# Substitutions in a minibinder against RNA pyrophosphohydrolase

The target was RNA pyrophosphohydrolase from Campylobacterota, possibly a single domain of the protein. Its binding site was built largely from loops and helices, with exposed hydrophobic side chains bordered by charged ones. The binder was a helical minibinder of 81 residues. Nobody measured binding here: every structure and outcome came from a computational prediction.

Target sequence: MTDKMEEIPTQKDNKNYRPNVAAIVLSAKYPEKCEVFIASRTDVENAWQFPQGGIDEGENPKEALYRELEEEIGTSHIEIIAEYPEWVSYEFPPAIAEKMKPYDGQIQKYYLVKLKHGAKINIDTHHTPEFSEYKFVPTENIYDYITFFKRTVYKQVLKYFRKEGYI

Starting binder sequence: MTLRENALELAEEVRERAREVRGAPEEDVEDIWDQASTSLGLILMHIDVAKKHGEPPELISFLQKLWEESRAEFMNALNGR

In the starting model, the binder's second helix supplied most of the interface. Its Leu42, Met45, His46 and Val49 covered a hydrophobic patch that included target Phe92, Pro93, Ile96 and Met100. Its Ser37 lay against the target loop carrying Thr147, Phe148 and Phe149, while its acidic side chains paired with target Arg41, Arg151 and Lys155. The third helix ran along the target loop from Asp43 to Ala47, and the first reached target Lys99 through Leu3.

Each variant was made from the best design so far, the incumbent, and compared with it. All substitutions were in the binder.

1. From what the model said, Glu55Met likely had little effect on binding. In the loop after helix 2, the glutamate had formed a salt bridge with target Lys99, and methionine rested against the same lysine instead. The charge pair therefore seemed replaceable by packing. The starting design remained the incumbent.

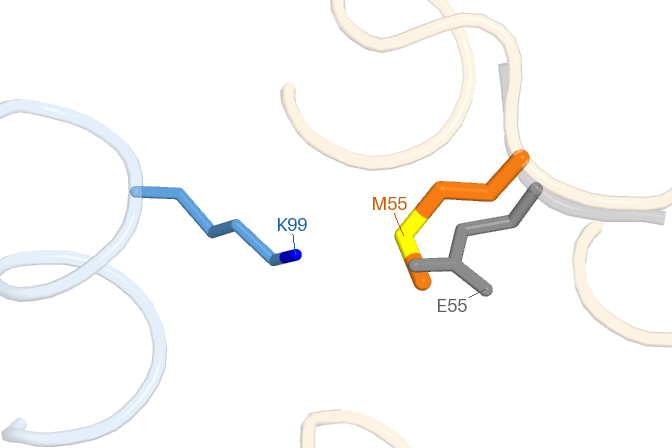
Glu55Met beside target Lys99, with the old side chain in gray, the new one in orange and the target residue in blue. Here and below, any dashes link polar atoms that lie close in one sampled model; some don't hold up in repeat predictions, and the text doesn't count them.

2. The outcome for His53Glu was a binder predicted to be on par with the incumbent. The histidine, late in helix 2, had both touched target Lys99 and hydrogen-bonded to its backbone. Glutamate kept the packing but lost the bond, and made no salt bridge despite its complementary charge. It was not retained.

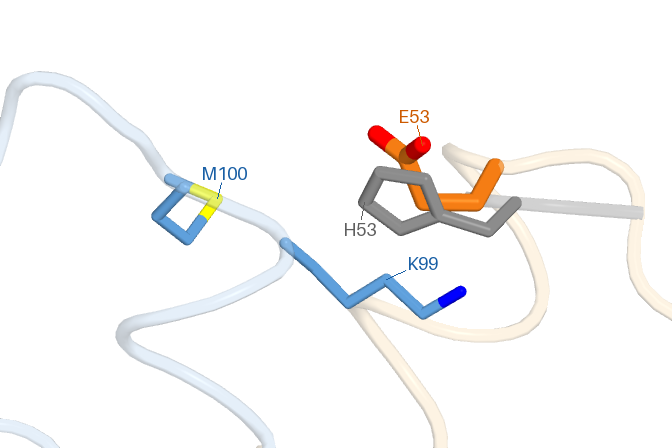
His53Glu with target Lys99 and Met100.

3. Leu40His, set against the incumbent, was predicted to bind better. Midway along helix 2, leucine had only grazed target Thr147, whereas histidine packed against target Phe148. Binder Trp33 also gained contact with Phe148 and a hydrogen bond to the Thr147 backbone. A flat, polar ring may have suited this exposed aromatic loop better than a branched aliphatic group did. This variant became the incumbent.

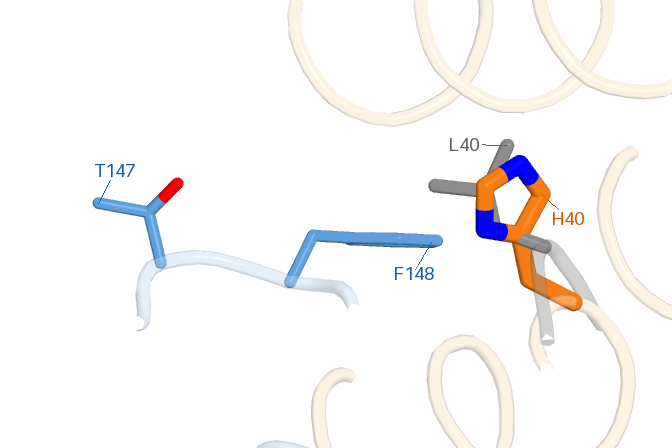
Leu40His with target Thr147 and Phe148.

4. Carrying Ser37Asp and Met45Arg, both in helix 2, the binder was predicted to bind far worse. Ser37 had hydrogen-bonded to the backbone of target Phe148 and Arg151, and Met45 had nestled against target Tyr90, Phe92 and Ile96. The variant could not be placed reliably on the target, so there were no new contacts to read. Burying a charge in either place could be costly, but the two effects could not be separated. Both substitutions were dropped.

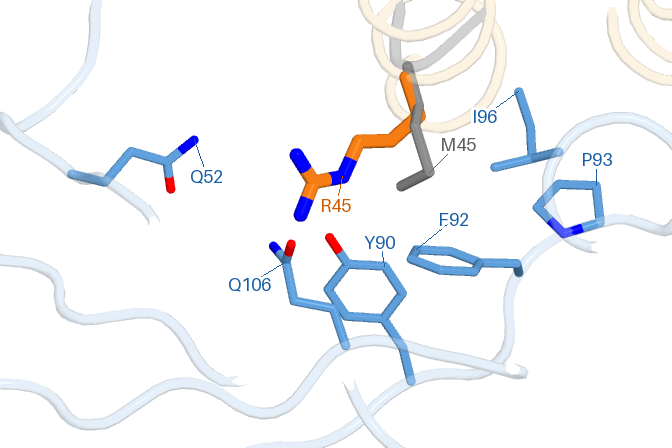
Met45Arg, with the variant overlaid on the earlier design's pose, among target residues including Tyr90, Phe92, Pro93 and Ile96.

5. If I had to sum up the prediction for Thr2Leu in a word, it would be worse. Threonine, in the N-terminal loop, had scarcely reached target Ala95. Leucine packed against it, but binder Asn6 lost its hydrogen bond to the Ala95 backbone and binder Leu10 came off target Pro93. The new contact may not have repaid the disturbance nearby, and Thr2 stayed.

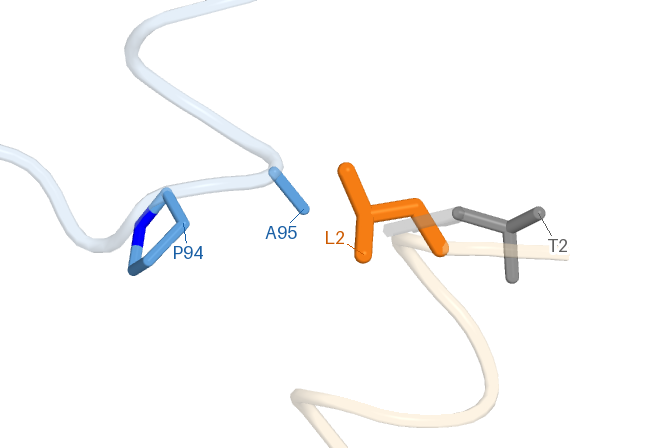
Thr2Leu with target Pro94 and Ala95.

6. According to the model, Met1Tyr likely diminished binding. Both the old and new side chains merely brushed target Ala95, so the local contacts did not explain the result. Farther away, binder Ser37 lost both hydrogen bonds to the target backbone, though any link to the terminus was unclear. The incumbent stood.

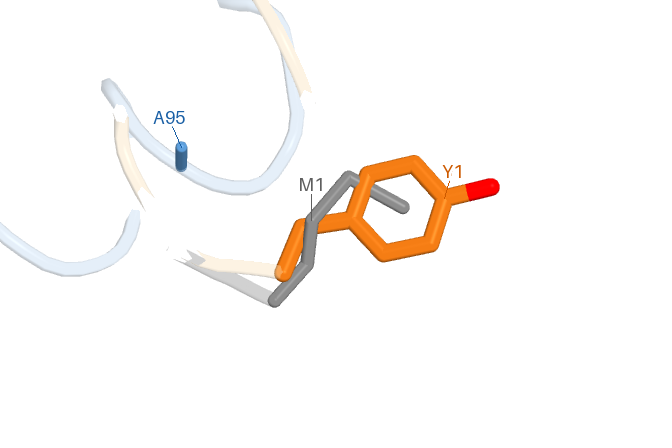
Met1Tyr with target Ala95.

7. The His46Tyr variant was predicted to bind more loosely than the incumbent. Either ring at this helix 2 position lay against target Pro93 and Ile96, but with tyrosine, binder Asn6 lost both its packing and its hydrogen bond to target Ala95. The longer side chain may have crowded the approach of helix 1. His46 was kept.

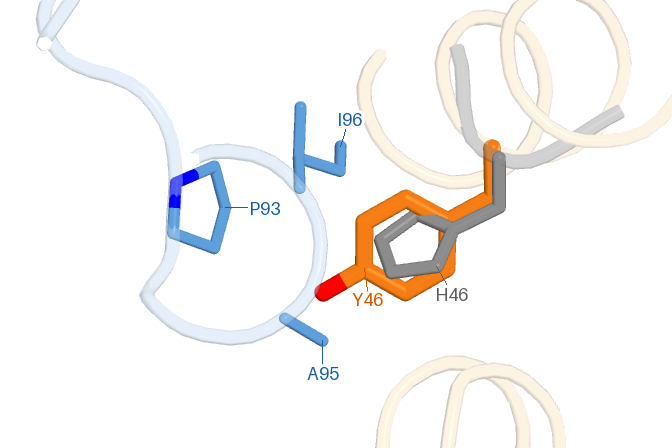
His46Tyr with target Pro93, Ala95 and Ile96.

8. Arg71Leu, compared with the incumbent, came out equivalent in the model. The arginine in helix 3 had leaned on target Phe148, and leucine touched the neighbouring Thr147 instead. Binder Trp33 lost its contacts with that threonine while binder Ser37 gained hydrogen bonds along the same loop, apparently an even exchange. The substitution was not carried forward.

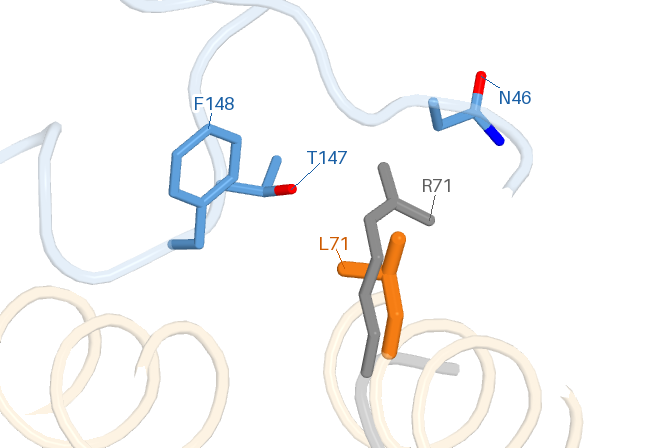
Arg71Leu with target Asn46, Thr147 and Phe148.

9. With Glu55Lys and Arg71Met together, the binder was expected to bind worse than the incumbent. Methionine preserved the arginine's contact with target Phe148, but Lys55 put a positive charge beside target Lys99, where there had been a salt bridge, and binder Leu3 lost contact with that lysine. Since uncharged replacements had been tolerated at both positions, repulsion seemed the likelier cause, although it was not tested alone. Neither substitution was kept.

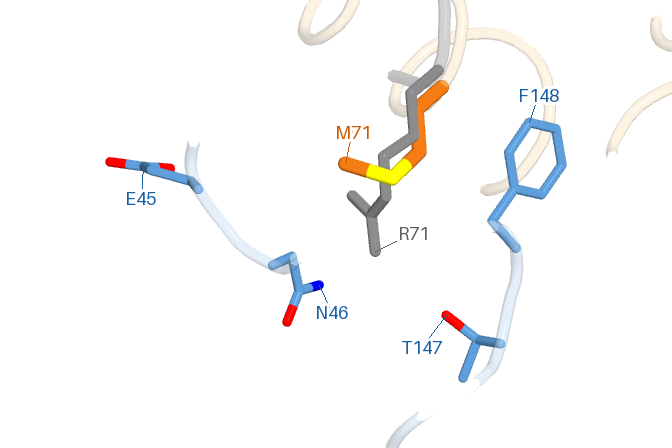
Arg71Met with target Glu45, Asn46, Thr147 and Phe148.

10. In a word, the prediction for Ser37Phe was worse. Phenylalanine spread from helix 2 over target Ile146, Thr147 and Arg151, giving up the serine's hydrogen bonds to the target backbone. Binder Trp33 also lost its hold on target Thr147. A position so close to the target's main chain probably had little room for a bulky ring, and serine stayed.

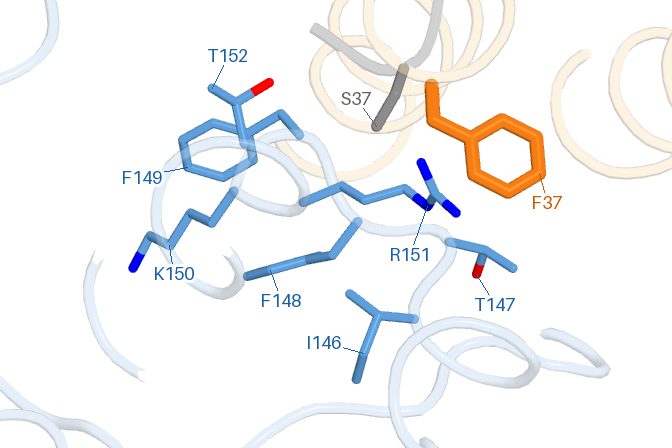
Ser37Phe with the target segment from Ile146 to Thr152.

11. Going by the model, Met1Gly likely weakened binding. Glycine, like methionine, had next to no contact with target Ala95. Both enlarging and removing this terminal side chain had now been unfavourable, with no clear explanation in the contacts. The incumbent was unchanged.

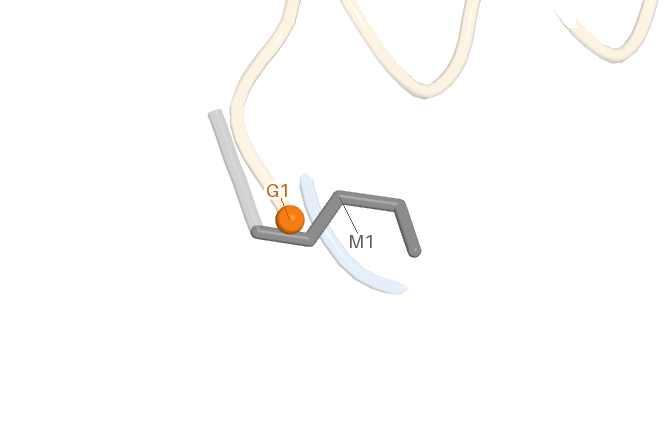
Met1Gly, with no target residue near enough to be drawn.

12. Ile47Trp gave a binder predicted to be looser than the incumbent. The helix 2 isoleucine had only skimmed target Asp43 and Val44, and tryptophan packed against both. However, binder Leu44 lost contact with target Arg41, and binder Trp33 with target Phe148. Accommodating the indole may have shifted the helix at the expense of existing contacts. Ile47 was retained.

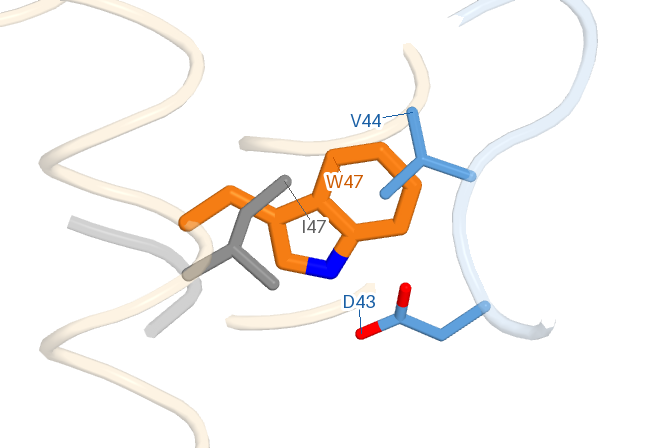
Ile47Trp with target Asp43 and Val44.

13. Against the incumbent, Trp33Glu was computed to be about equivalent. The helix 2 tryptophan had touched target Thr147, Phe148 and Arg151 and hydrogen-bonded to the Thr147 backbone. Glutamate replaced all of this with a salt bridge to Arg151, suggesting that charge pairing could stand in for aromatic packing at this basic edge of the site. The incumbent kept Trp33.

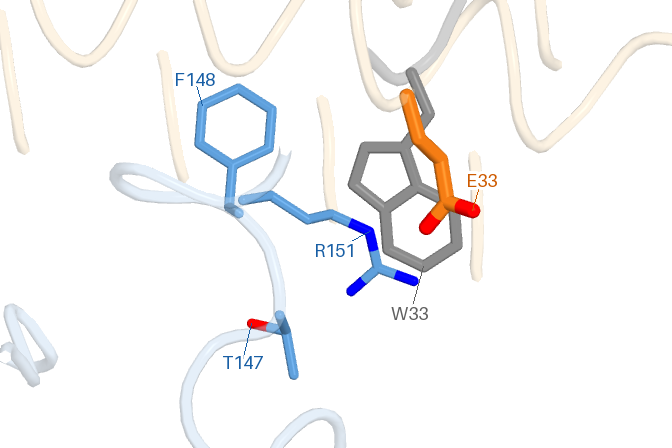
Trp33Glu with target Thr147, Phe148 and Arg151.

14. Carrying His40Leu and Lys52Glu in helix 2, the binder was predicted to bind much like the incumbent. The return to leucine left position 40 hardly in contact with target Phe148. Meanwhile, Glu52 formed a salt bridge with target Arg18, where lysine had faced a like charge. A gain there may have offset the loss of histidine, but Lys52Glu was not tested alone. The pair was set aside.

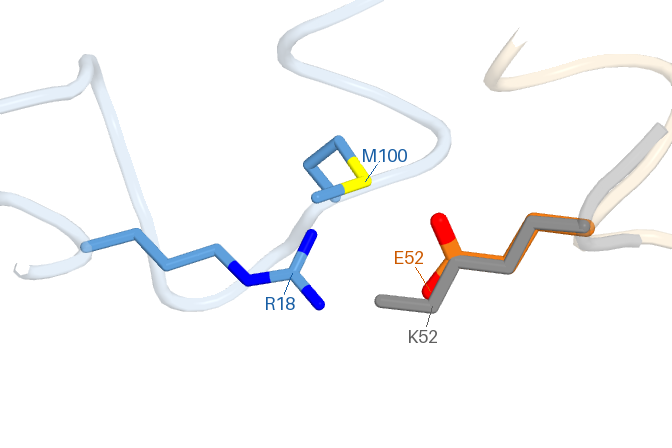
Lys52Glu with target Arg18 and Met100.

15. My one word for the modelled effect of His46Phe with Lys52Glu would be neutral. Phenylalanine kept the histidine's contacts with target Pro93 and Ile96. Glu52 again removed the like charge near target Arg18, but this time made no salt bridge and only grazed target Met100. Phenylalanine may have fitted more easily than tyrosine, or the two substitutions may have cancelled. Neither was adopted.

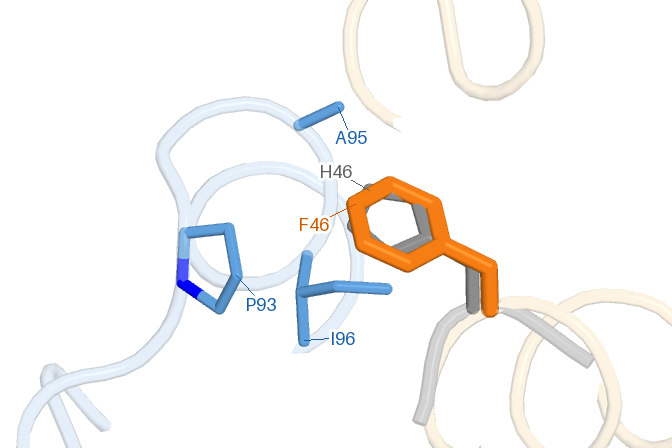
His46Phe with target Pro93, Ala95 and Ile96.

16. From what the model said, Asn6Glu likely enhanced binding. The helix 1 asparagine had packed against target Ala95 and hydrogen-bonded to its backbone. Glutamate kept both interactions and extended the packing to target Pro93 and Pro94. A target helix begins here, and the free backbone amides of a first helical turn would plausibly welcome a carboxylate. This variant, with Glu6 and His40, became the incumbent.

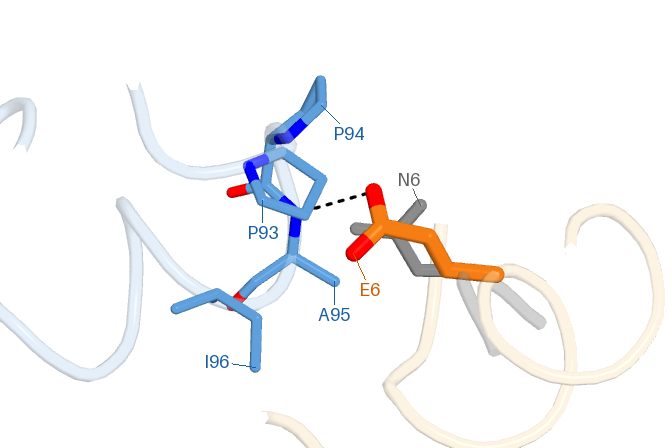
Asn6Glu with target Pro93, Pro94, Ala95 and Ile96.

17. The variant combining Glu30Asp and His53Phe was predicted to bind more tightly than the incumbent. Near one end of helix 2, the shorter aspartate preserved the salt bridges to target Arg151 and Lys155. Near the other, phenylalanine gave up the hydrogen bond to the target Lys99 backbone, kept the packing there and added target Met100, which binder Lys52 now touched too. Broader hydrophobic contact or better placed charges could each have helped, and neither substitution was isolated. Both passed into the new incumbent.

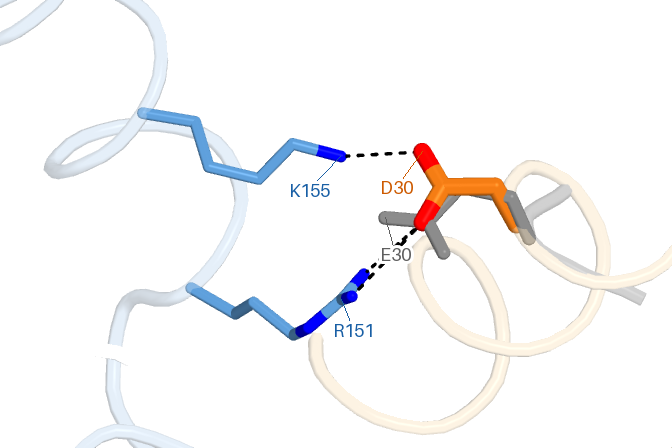
Glu30Asp with target Arg151 and Lys155.

18. Glu6Met, set against the incumbent, was predicted to bind worse. Methionine still lay against target Pro93 and Ala95, but lost the contact with Pro94 and the glutamate's hydrogen bonds to the Ala95 and Ile96 backbone. This supported the inference that a polar tip mattered here as well as reach. Glu6 stayed.

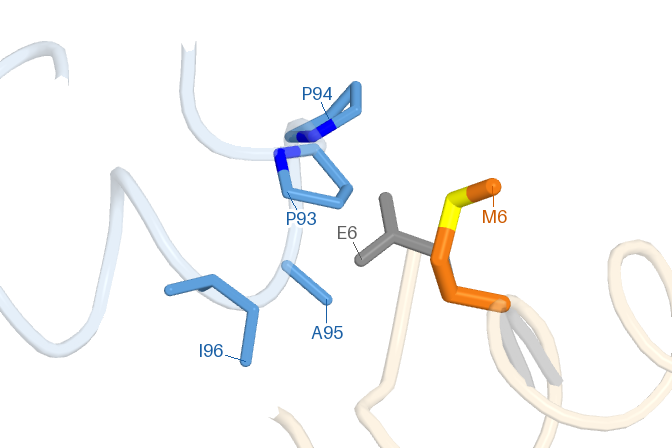
Glu6Met with target Pro93, Pro94, Ala95 and Ile96.

The best design overall was variant 17, which carried Asn6Glu, Glu30Asp, Leu40His and His53Phe. It was predicted to bind far better than the starting design, and its interface was modelled with confidence.

Final binder sequence: MTLREEALELAEEVRERAREVRGAPEEDVDDIWDQASTSHGLILMHIDVAKKFGEPPELISFLQKLWEESRAEFMNALNGR

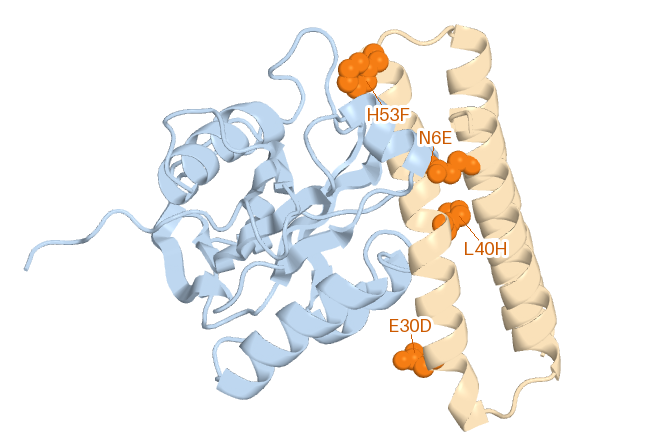
The final complex, with the target in pale blue, the binder in pale orange and the side chains that differ from the start as orange spheres.

Taken together, the predictions favoured a binder whose second helix laid nonpolar side chains across the target's hydrophobic surface. Binder Leu42, Leu44, Met45 and Val49 filled that role, although none was varied alone. Around them, the preferred design had a small serine at 37 and a histidine ring at 40 against target Phe148, with glutamate at 6 accepting hydrogen bonds from the backbone of target Ala95 and Ile96. Acids at binder positions 30 and 34 met target Arg151 and Lys155, and another at 48 met target Arg41. Phenylalanine at 53, against target Lys99 and Met100, was favoured in combination with aspartate at 30. Binder positions 33, 55 and 71 each tolerated a change of chemistry.

The predictions argued against large aromatics at binder positions 37 and 47, tyrosine at 46, methionine at 6 and the replacements tried at the first two residues. With less certainty about the individual substitutions, they also disfavoured charges at 37 and 45 together, and a positive charge at 55 facing target Lys99. Extra contact from a larger side chain was not enough by itself, and often came with the loss of interactions that other binder residues had been making.